# A nanobody at the strands and loops of a Rieske domain

The target is a bacterial Rieske domain-containing protein, and the binder is a 123-residue nanobody.

Target sequence: MTQYFQVAKTSDIPSGERKRIELNGERISIFNIDGEFFAIYDQCPHKKTAPLIRGTLNEVGVKCPNHGYRFDLKTGECDRGERFNTRVYPIKIVEGNILIGPASKCENQ

Starting design: QVQLVESGGGLAQAGGSLRLSCAASGRTSSTYATAWFRQPPGKEREFVAAGSWVSGRTYYADSVKGRFTISRDNAKNTVYLQMNSLKPEDTAVYYCAAGSNYGNVRAEFFDYWGQGTQVTVSS

The predicted pose of the binder on its target:
């Protein structure tokens, strides 16, 4: 049974905007890129105090604000090596509500 | 509940073309993403192509970029994979997958799967 949680409305995050939410004790960054929503764990795996909500968007990726590590928002893959990969979350849109499901598997903690 | 049915597979020669179809039925109103995956003989299932029908963005595995094109006919609830310049390495069972996920290309994020259609490319 895959469990999804309602965390925001699409109207809360217009195109080009972002929002950090908290779900089950985890902070999650949600990015709206041209009407398409992506969810990624907020903490940069390289610099754990660096929040990805403050990162720089480049296409469908986000760069950590401290050292510029880039994470693919589709997969959670880091451009500096697999040991820095992070988790991404599936999003469903139901009647204008943003629902987030279980995170992808990831080896880093 | 969404059901997916692939068609259009078969035999092709290297350099040839095939067009796969994925027809969707059921409650498709919240299905915003469609993807094609393939499983070559003796290998793990791998990503081929995906489309996000809200943004219109498409994503391709490096091995198929420039040769394959994913598209959608909204009126027919049908997604296509146009496969050009086919290679023997493209031989696989091709699966259609769908979900309400935005922009994700990971198989574990897709809720609905077809039964697959065989594509065989001879040299």
């Amino acid at each position: 049974m895959t469990q999804y949680f309602q965390v925001a409305k699409t109207s809360d995050i217009p195109s080009g905007e972002r929002k950090r939410i908290e779900l089950n004790g985890e902070r999650i960054s949600i990015f709206n890129i041209d009407g398409e929503f992506f969810a990624i764990y907020d903490q940069c795996p390289h610099k754990k105090t660096a929040p990805l909500i403050r990162g720089t968007l480049n296409e469908v990726g986000v760069k950590c604000p401290n050292h510029g590590y880039r994470f693919d928002l589709k997969t959670g893959e880091c451009d500096r090596g697999e040991r820095f990969n992070t988790r991404v979350y599936p999003i469903k849109i139901v009647e204008g509500n943003i629902l987030i499901g279980p995170a992808s598997k990831c080896e880093n903690q | 509940q969404v059901q997916l049915v692939e068609s259009g597979g078969g035999l092709a020669q290297a350099g040839g073309s095939l067009r796969l179809s994925c027809a969707a039925s059921g409650r498709t109103s919240s299905t915003y993403a469609t993807a094609w995956f393939r499983q070559p003989p003796g290998k793990e299932r791998e990503f081929v192509a995906a489309g996000s029908w809200v943004s219109g963005r498409t994503y391709y595995a490096d091995s198929v970029k420039g040769r394959f094109t994913i598209s959608r006919d909204n009126a027919k609830n049908t997604v296509y994979l146009q496969m050009n310049s086919l290679k023997p390495e493209d031989t696989a069972v091709y699966y259609c997958a769908a979900g309400s996920n935005y922009g994700n290309v990971r198989a574990e994020f897709f809720d609905y799967w077809g039964q697959g259609t065989q594509v065989t490319v001879s040299s």

Numbering runs sequentially along each chain, not by an antibody convention. All structures and outcomes here are computed; none comes from experiment.

The starting design binds through CDR2 and CDR3. In CDR2, S52, S55 and Y59 hydrogen-bond to target E36, while R57 forms a salt bridge with target D34. In CDR3, Y102 lies against target E36 and I93, R106 reaches target T75, F109 covers the patch around target V88, Y89 and P90, and D111 pairs with target K92.

## Trial 1: Y102H

Binder Y102 rests against the target's strand residues E36 and I93. Consider Y102H, which is predicted to improve binding. Histidine keeps those contacts, reaches target F37 and I91, and hydrogen-bonds to the F37 backbone, while its own backbone bonds to that of I91. Binder E108 also gains a bond to the target K105 backbone. The smaller, polar ring probably fits closer to the strands. This becomes the best design so far.

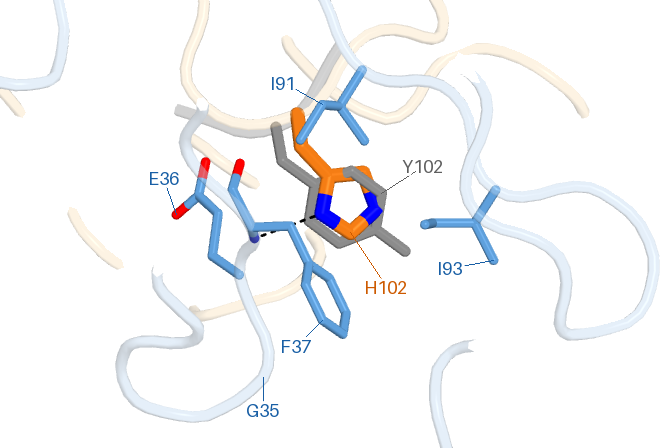
Y102H beside target E36, F37, I91 and I93, with the old side chain gray, the new one orange and the target blue. These views use one predicted model apiece and draw its polar contacts as dashes; the description keeps to bonds found in a majority of the models.

## Trial 2: R57M + N101L + H102M

Binder R57 pairs with target D34, N101 hydrogen-bonds to target Y4, and H102 bonds to the strands. The new form is predicted to perform far worse than the best design so far, and it cannot be placed reliably. All three replacements trade polar groups for nonpolar ones, a plausible cost that cannot be divided among them.

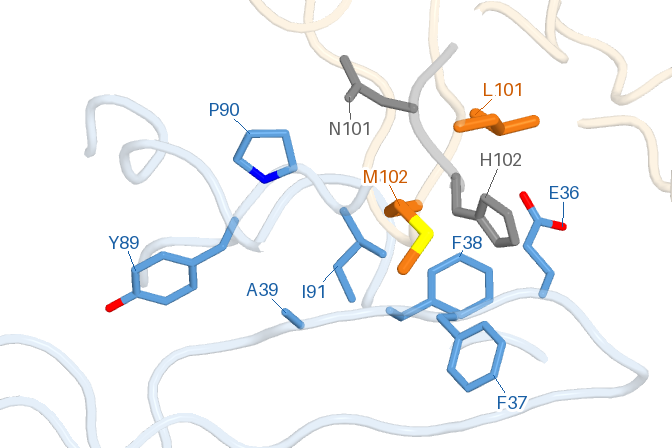
H102M and N101L overlaid on the earlier pose, near target E36, F37 and I91.

## Trial 3: R57I + S100N + F109W

Binder R57 holds its salt bridge, S100 grazes target I91 and K92, and F109 covers target V88 through P90. In this binder, the combination sharply reduces predicted binding, leaving no dependable pose. Lost charge or added bulk could be responsible.

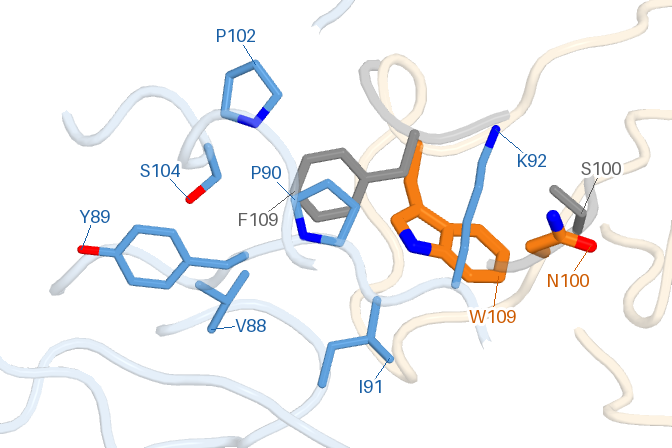
F109W and S100N overlaid on the earlier pose, near target V88, Y89, P90 and K92.

## Trial 4: G103Q

Binder G103 hydrogen-bonds through its backbone to target E36. Per the model, binding after G103Q moves downward. Glutamine only brushes target F38 and K74, and both the E36 bond and binder E108's bond to target K105 disappear. The loop may need glycine's small size or flexibility here.

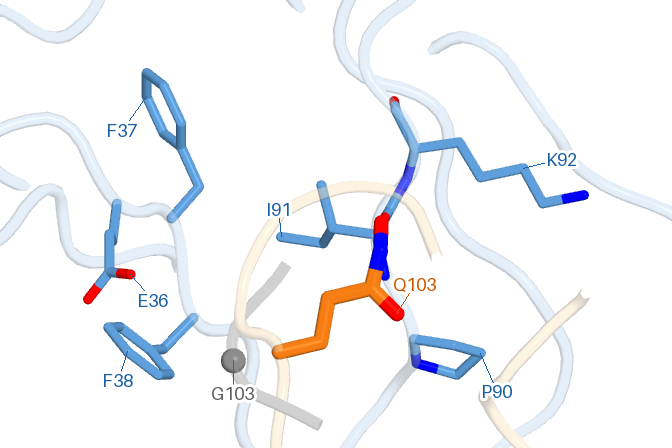
G103Q beside target E36, F37 and F38.

## Trial 5: E108G

Binder E108 touches target S104 and bonds to the target K105 backbone. The E108G variant's affinity is estimated to be far lower than that of the best design so far, and its position is uncertain. Glycine removes the side chain and may also loosen CDR3.

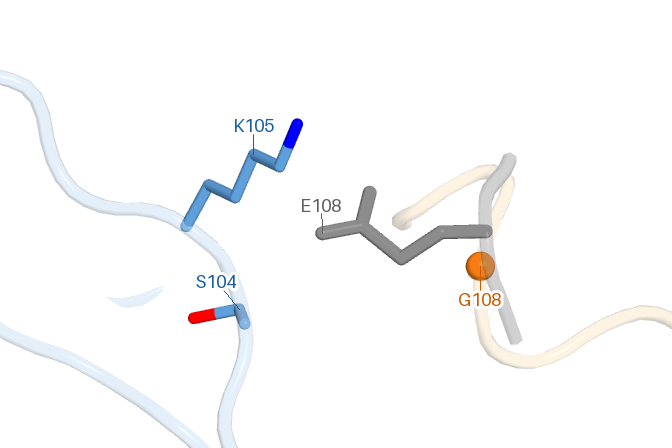
E108G overlaid on the earlier pose, near target S104 and K105.

## Trial 6: H102K + G103D

Binder H102 bonds to target F37 and I91, and G103 to target E36. If H102K + G103D is tested, it is expected to come out far behind the best design so far. No trustworthy pose emerges. Lysine lacks the compact ring, and aspartate could be repelled by target E36.

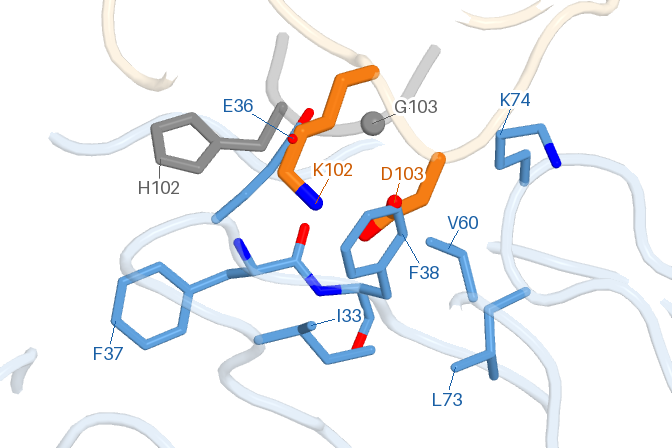
H102K and G103D overlaid on the earlier pose, near target E36, F37 and K74.

## Trial 7: N101W + H102F

Binder N101 contacts target Y4 and K92, while H102 bonds to the target F37 backbone. Consider N101W + H102F, which is predicted to worsen binding greatly. The model cannot settle on a complex. Phenylalanine's ring lacks histidine's hydrogen-bonding nitrogens, and tryptophan may be too large; either could matter.

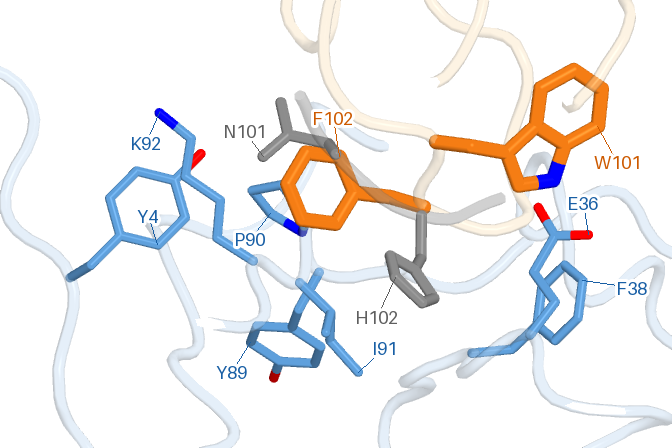
H102F and N101W overlaid on the earlier pose, near target Y4, E36 and I91.

## Trial 8: H102Y + G103Y

Binder H102 and G103 sit against target E36 and its neighbors. The double-tyrosine form is predicted to perform far worse than the best design so far, with no reliable placement. It reverses the first gain and adds a ring where glutamine was already unfavorable, so crowding seems likely.

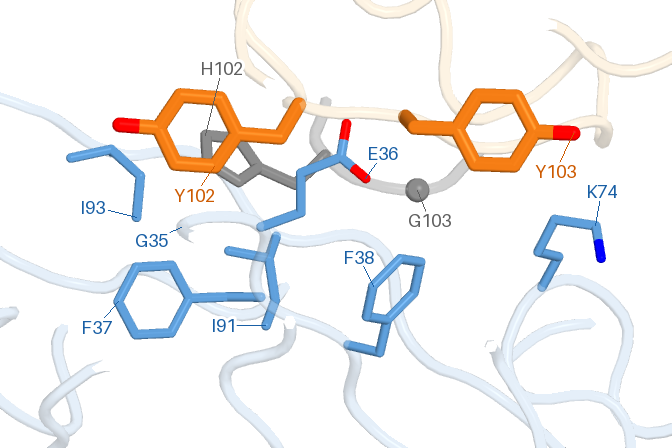
H102Y and G103Y beside target E36, F37, F38 and I91.

## Trial 9: N101I

Binder N101 bonds to target Y4 and lies against target K92. On its own, N101I sharply reduces predicted binding, and the pose becomes uncertain. Isoleucine is similar in size, which suggests that its branching or its missing amide is the problem.

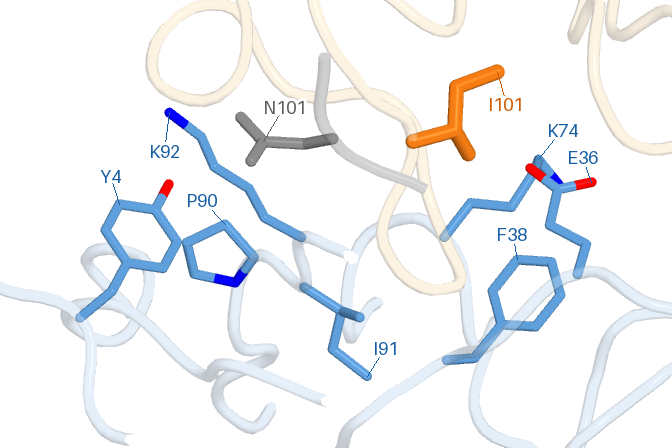
N101I overlaid on the earlier pose, near target Y4, I91 and K92.

## Trial 10: E108Y

Binder E108 meets the target at S104 and K105. Per the model, binding after E108Y moves steeply downward, and no dependable pose remains. Since both glycine and tyrosine fare badly, glutamate's charge or its influence on loop shape may matter.

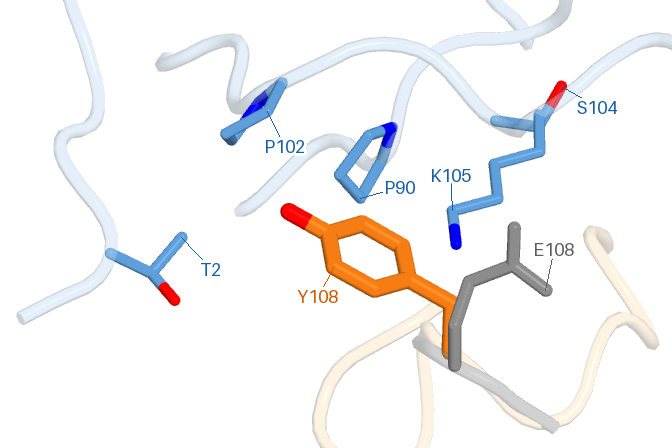
E108Y overlaid on the earlier pose, near target S104 and K105.

## Trial 11: N104G + R106Y

Binder N104 grazes target P90. Binder R106 bonds to the backbones of target T75 and K105 and rests against T75 and S104. The variant's affinity is estimated to be higher than that of the best design so far.

Y106 keeps the T75 bond and adds contact with target V88, while G104 only skims target K74. The ring may cover this surface better, and glycine may ease the turn, but neither is tested alone. Both bonds to target K105 vanish, including binder E108's, so that bond alone probably does not explain the earlier losses at 108. Both replacements are carried forward.

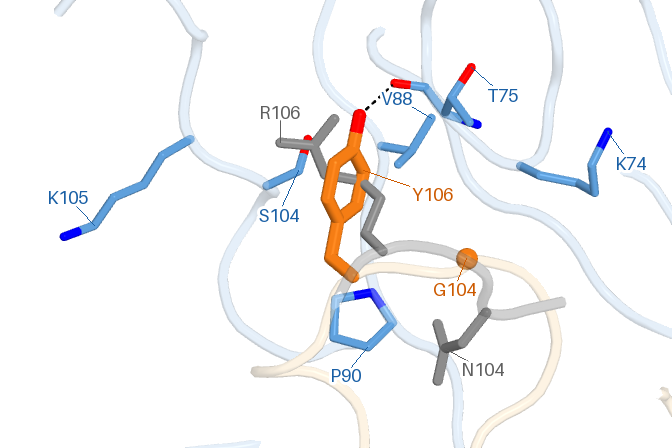
R106Y and N104G beside target K74, T75, V88 and S104.

## Trial 12: S52T + G104S + F109K

Binder S52 bonds to target E36, G104 skims target K74, and F109 covers target V88 through P90. If tested, this combination is expected to finish far behind the best design so far. It has no reliable pose. Putting charged lysine on a largely nonpolar patch is a likely cause, though not an isolated one.

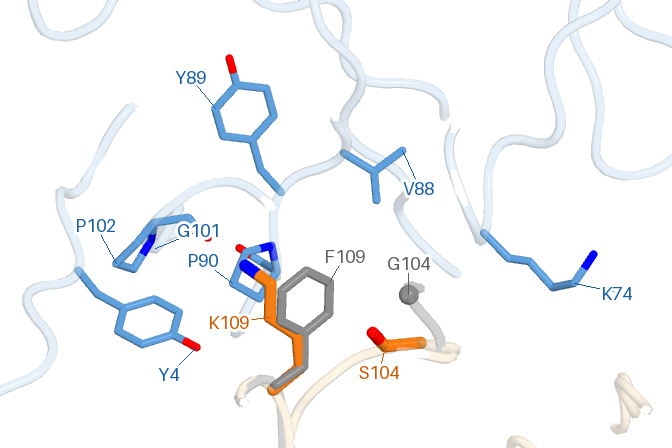
F109K and G104S overlaid on the earlier pose, near target K74, V88, Y89 and P90.

## Trial 13: S52E + G104D + Y106R

Binder S52 bonds to target E36, G104 lies near target K74, and Y106 contacts target T75, V88 and S104. Consider these three replacements, which are predicted to weaken binding greatly. The complex is left unresolved. Arginine was accommodated at 106 before, so suspicion falls more on the new acids, particularly glutamate facing target E36.

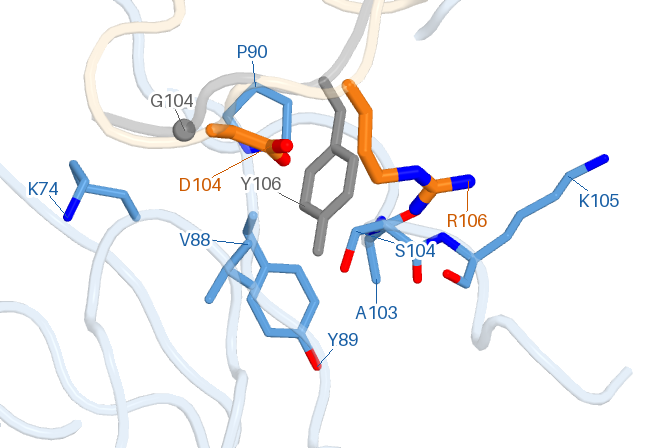
Y106R and G104D overlaid on the earlier pose, near target K74, V88 and S104.

## Trial 14: N101F

Binder N101 now makes only light contact with target I91 and K92. The N101F form is predicted to perform far worse than the best design so far and cannot be positioned with confidence. Such light contacts do not explain the loss; asparagine may help shape the loop.

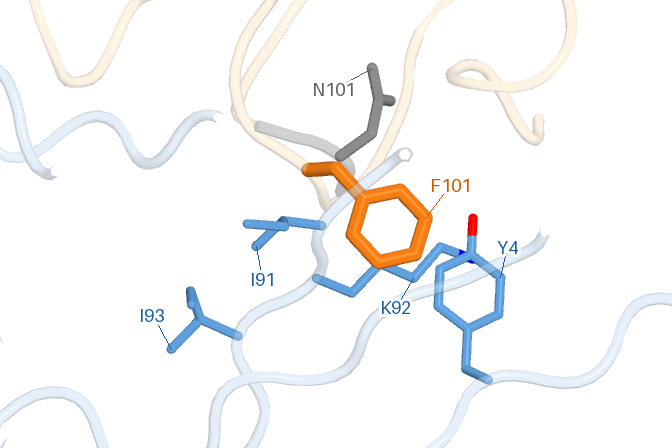
N101F overlaid on the earlier pose, near target I91, K92 and I93.

## Trial 15: R57N

Binder R57 forms salt bridges with target D34 and E59 and leans on target V60. In this binder, R57N reduces predicted binding. Asparagine just reaches D34, and a new backbone bond between binder V105 and target K74 does not compensate. This acidic patch appears to favor arginine's length and positive charge.

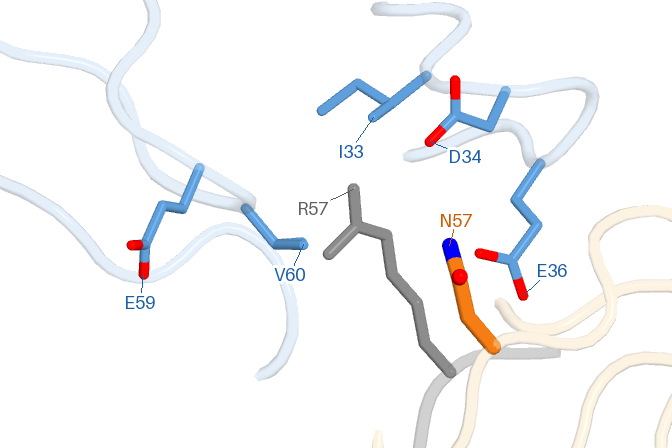
R57N beside target D34, E59 and V60.

## Trial 16: Y32Q + W53S + Y59F

Binder Y32, in CDR1, grazes target I93, and W53 has no consistent target contact. Binder Y59 bonds to target E36 and rests on target K74. Per the model, binding after these replacements moves upward.

F59 keeps the K74 contact but loses the hydrogen bond, and neither Q32 nor S53 steadily touches the target. Elsewhere, binder S55, S100 and N101 gain contact with target E36, I93 and F37, respectively. Binder H102 gives up its contact with target I91, G103 its bond to E36, and V105 its contact with K74. Removing bulk may let the loops reseat, although no single replacement can be credited. All three are carried forward.

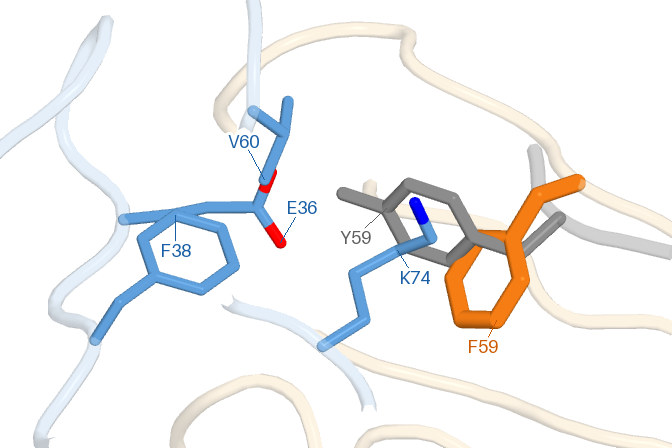
Y59F beside target E36, F38, V60 and K74.

## Trial 17: S52V + S55Q + F109L

Binder S52 and S55 both bond to target E36, while F109 spans target V88 through P90, A103 and S104. This variant's affinity is estimated to be far lower than that of the best design so far, with no dependable pose. Losing both hydroxyls and the aromatic ring plausibly weakens two anchors at once.

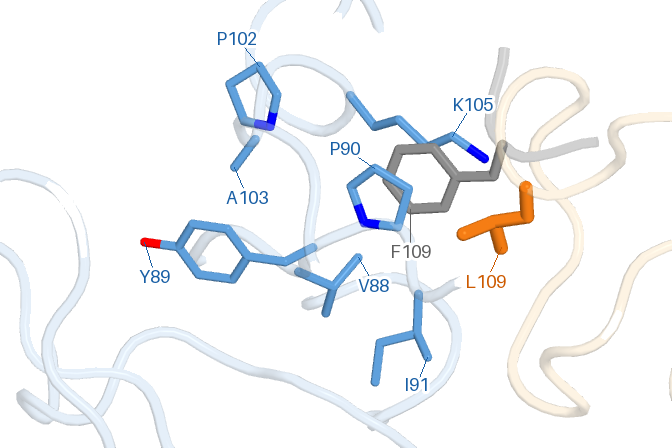
F109L beside target V88, Y89, P90 and A103.

## Trial 18: F59Y + S100W + N101W

Binder F59 rests on target K74, while S100 and N101 now bond to the backbones of target I93 and F37, respectively. If tested, the combination is expected to fall far behind the best design so far. Its placement is uncertain. Tyrosine was tolerated at 59 earlier, so adjacent tryptophans crowding the strands are the likelier cause.

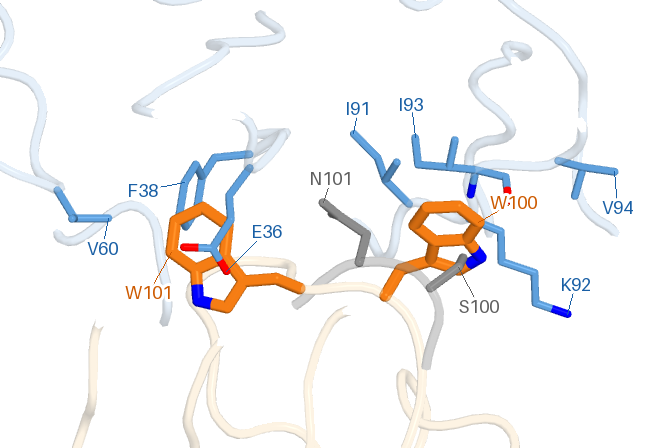
N101W and S100W overlaid on the earlier pose, near target E36, I91 and I93.

## Trial 19: N101Y

Binder N101 bonds to the target F37 backbone and nestles against F37 and I91. Consider N101Y, which is predicted to worsen binding greatly. Tyrosine merely brushes I91, binder S100 loses its hold on target I93, and binder H102 no longer lies against target F38. As with the other replacements at 101, a residue lacking asparagine's compact polar shape seems to disturb the loop.

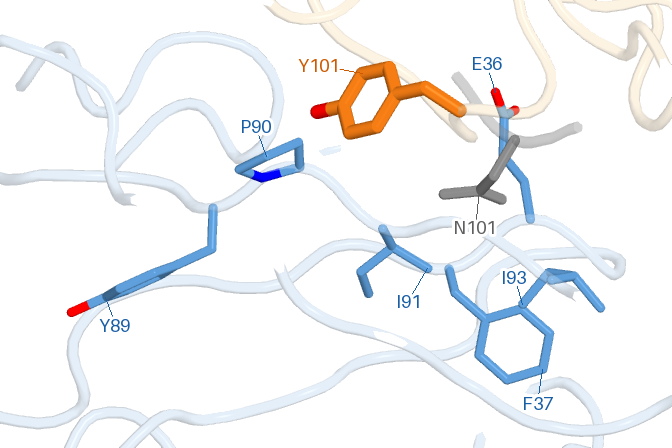
N101Y beside target E36, F37, I91 and I93.

## The final design and what the target favors

The overall best comes from trial 16 and carries Y32Q + W53S + Y59F + Y102H + N104G + R106Y. It is predicted to bind far better than the starting design, with a confidently modelled interface.

Final design: QVQLVESGGGLAQAGGSLRLSCAASGRTSSTQATAWFRQPPGKEREFVAAGSSVSGRTFYADSVKGRFTISRDNAKNTVYLQMNSLKPEDTAVYYCAAGSNHGGVYAEFFDYWGQGTQVTVSS

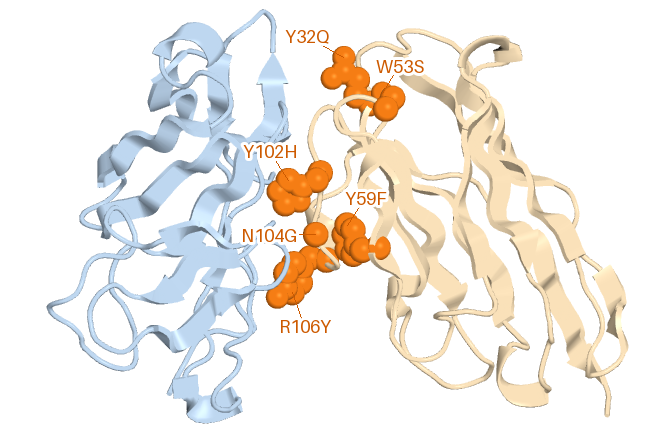
The whole final complex, with the target pale blue, the binder pale orange and side chains that differ from the start as orange spheres.

The predictions favor compact polar residues against the target's strands. Binder S100 bonds to the I93 backbone, N101 and H102 bond to the F37 backbone, and glycine suits 103. Small hydroxyl groups at binder 52 and 55 meet target E36. Complementary charges flank these contacts, with binder R57 at target D34 and binder D111 at target K92.

Aromatic rings are favored on the neighboring surface: binder F59 on target K74, Y106 across target T75 and V88, and F109 over target V88 through P90. Support for these rings and the serines comes from contacts and combined replacements, so it is less direct than the evidence at 57, 101, 102 and 103.

The predictions argue against hydrophobic or aromatic residues at binder 101, a side chain at 103, removing the charge at 57, and probably acids facing target E36. They also favor keeping binder E108, although its contacts do not explain why.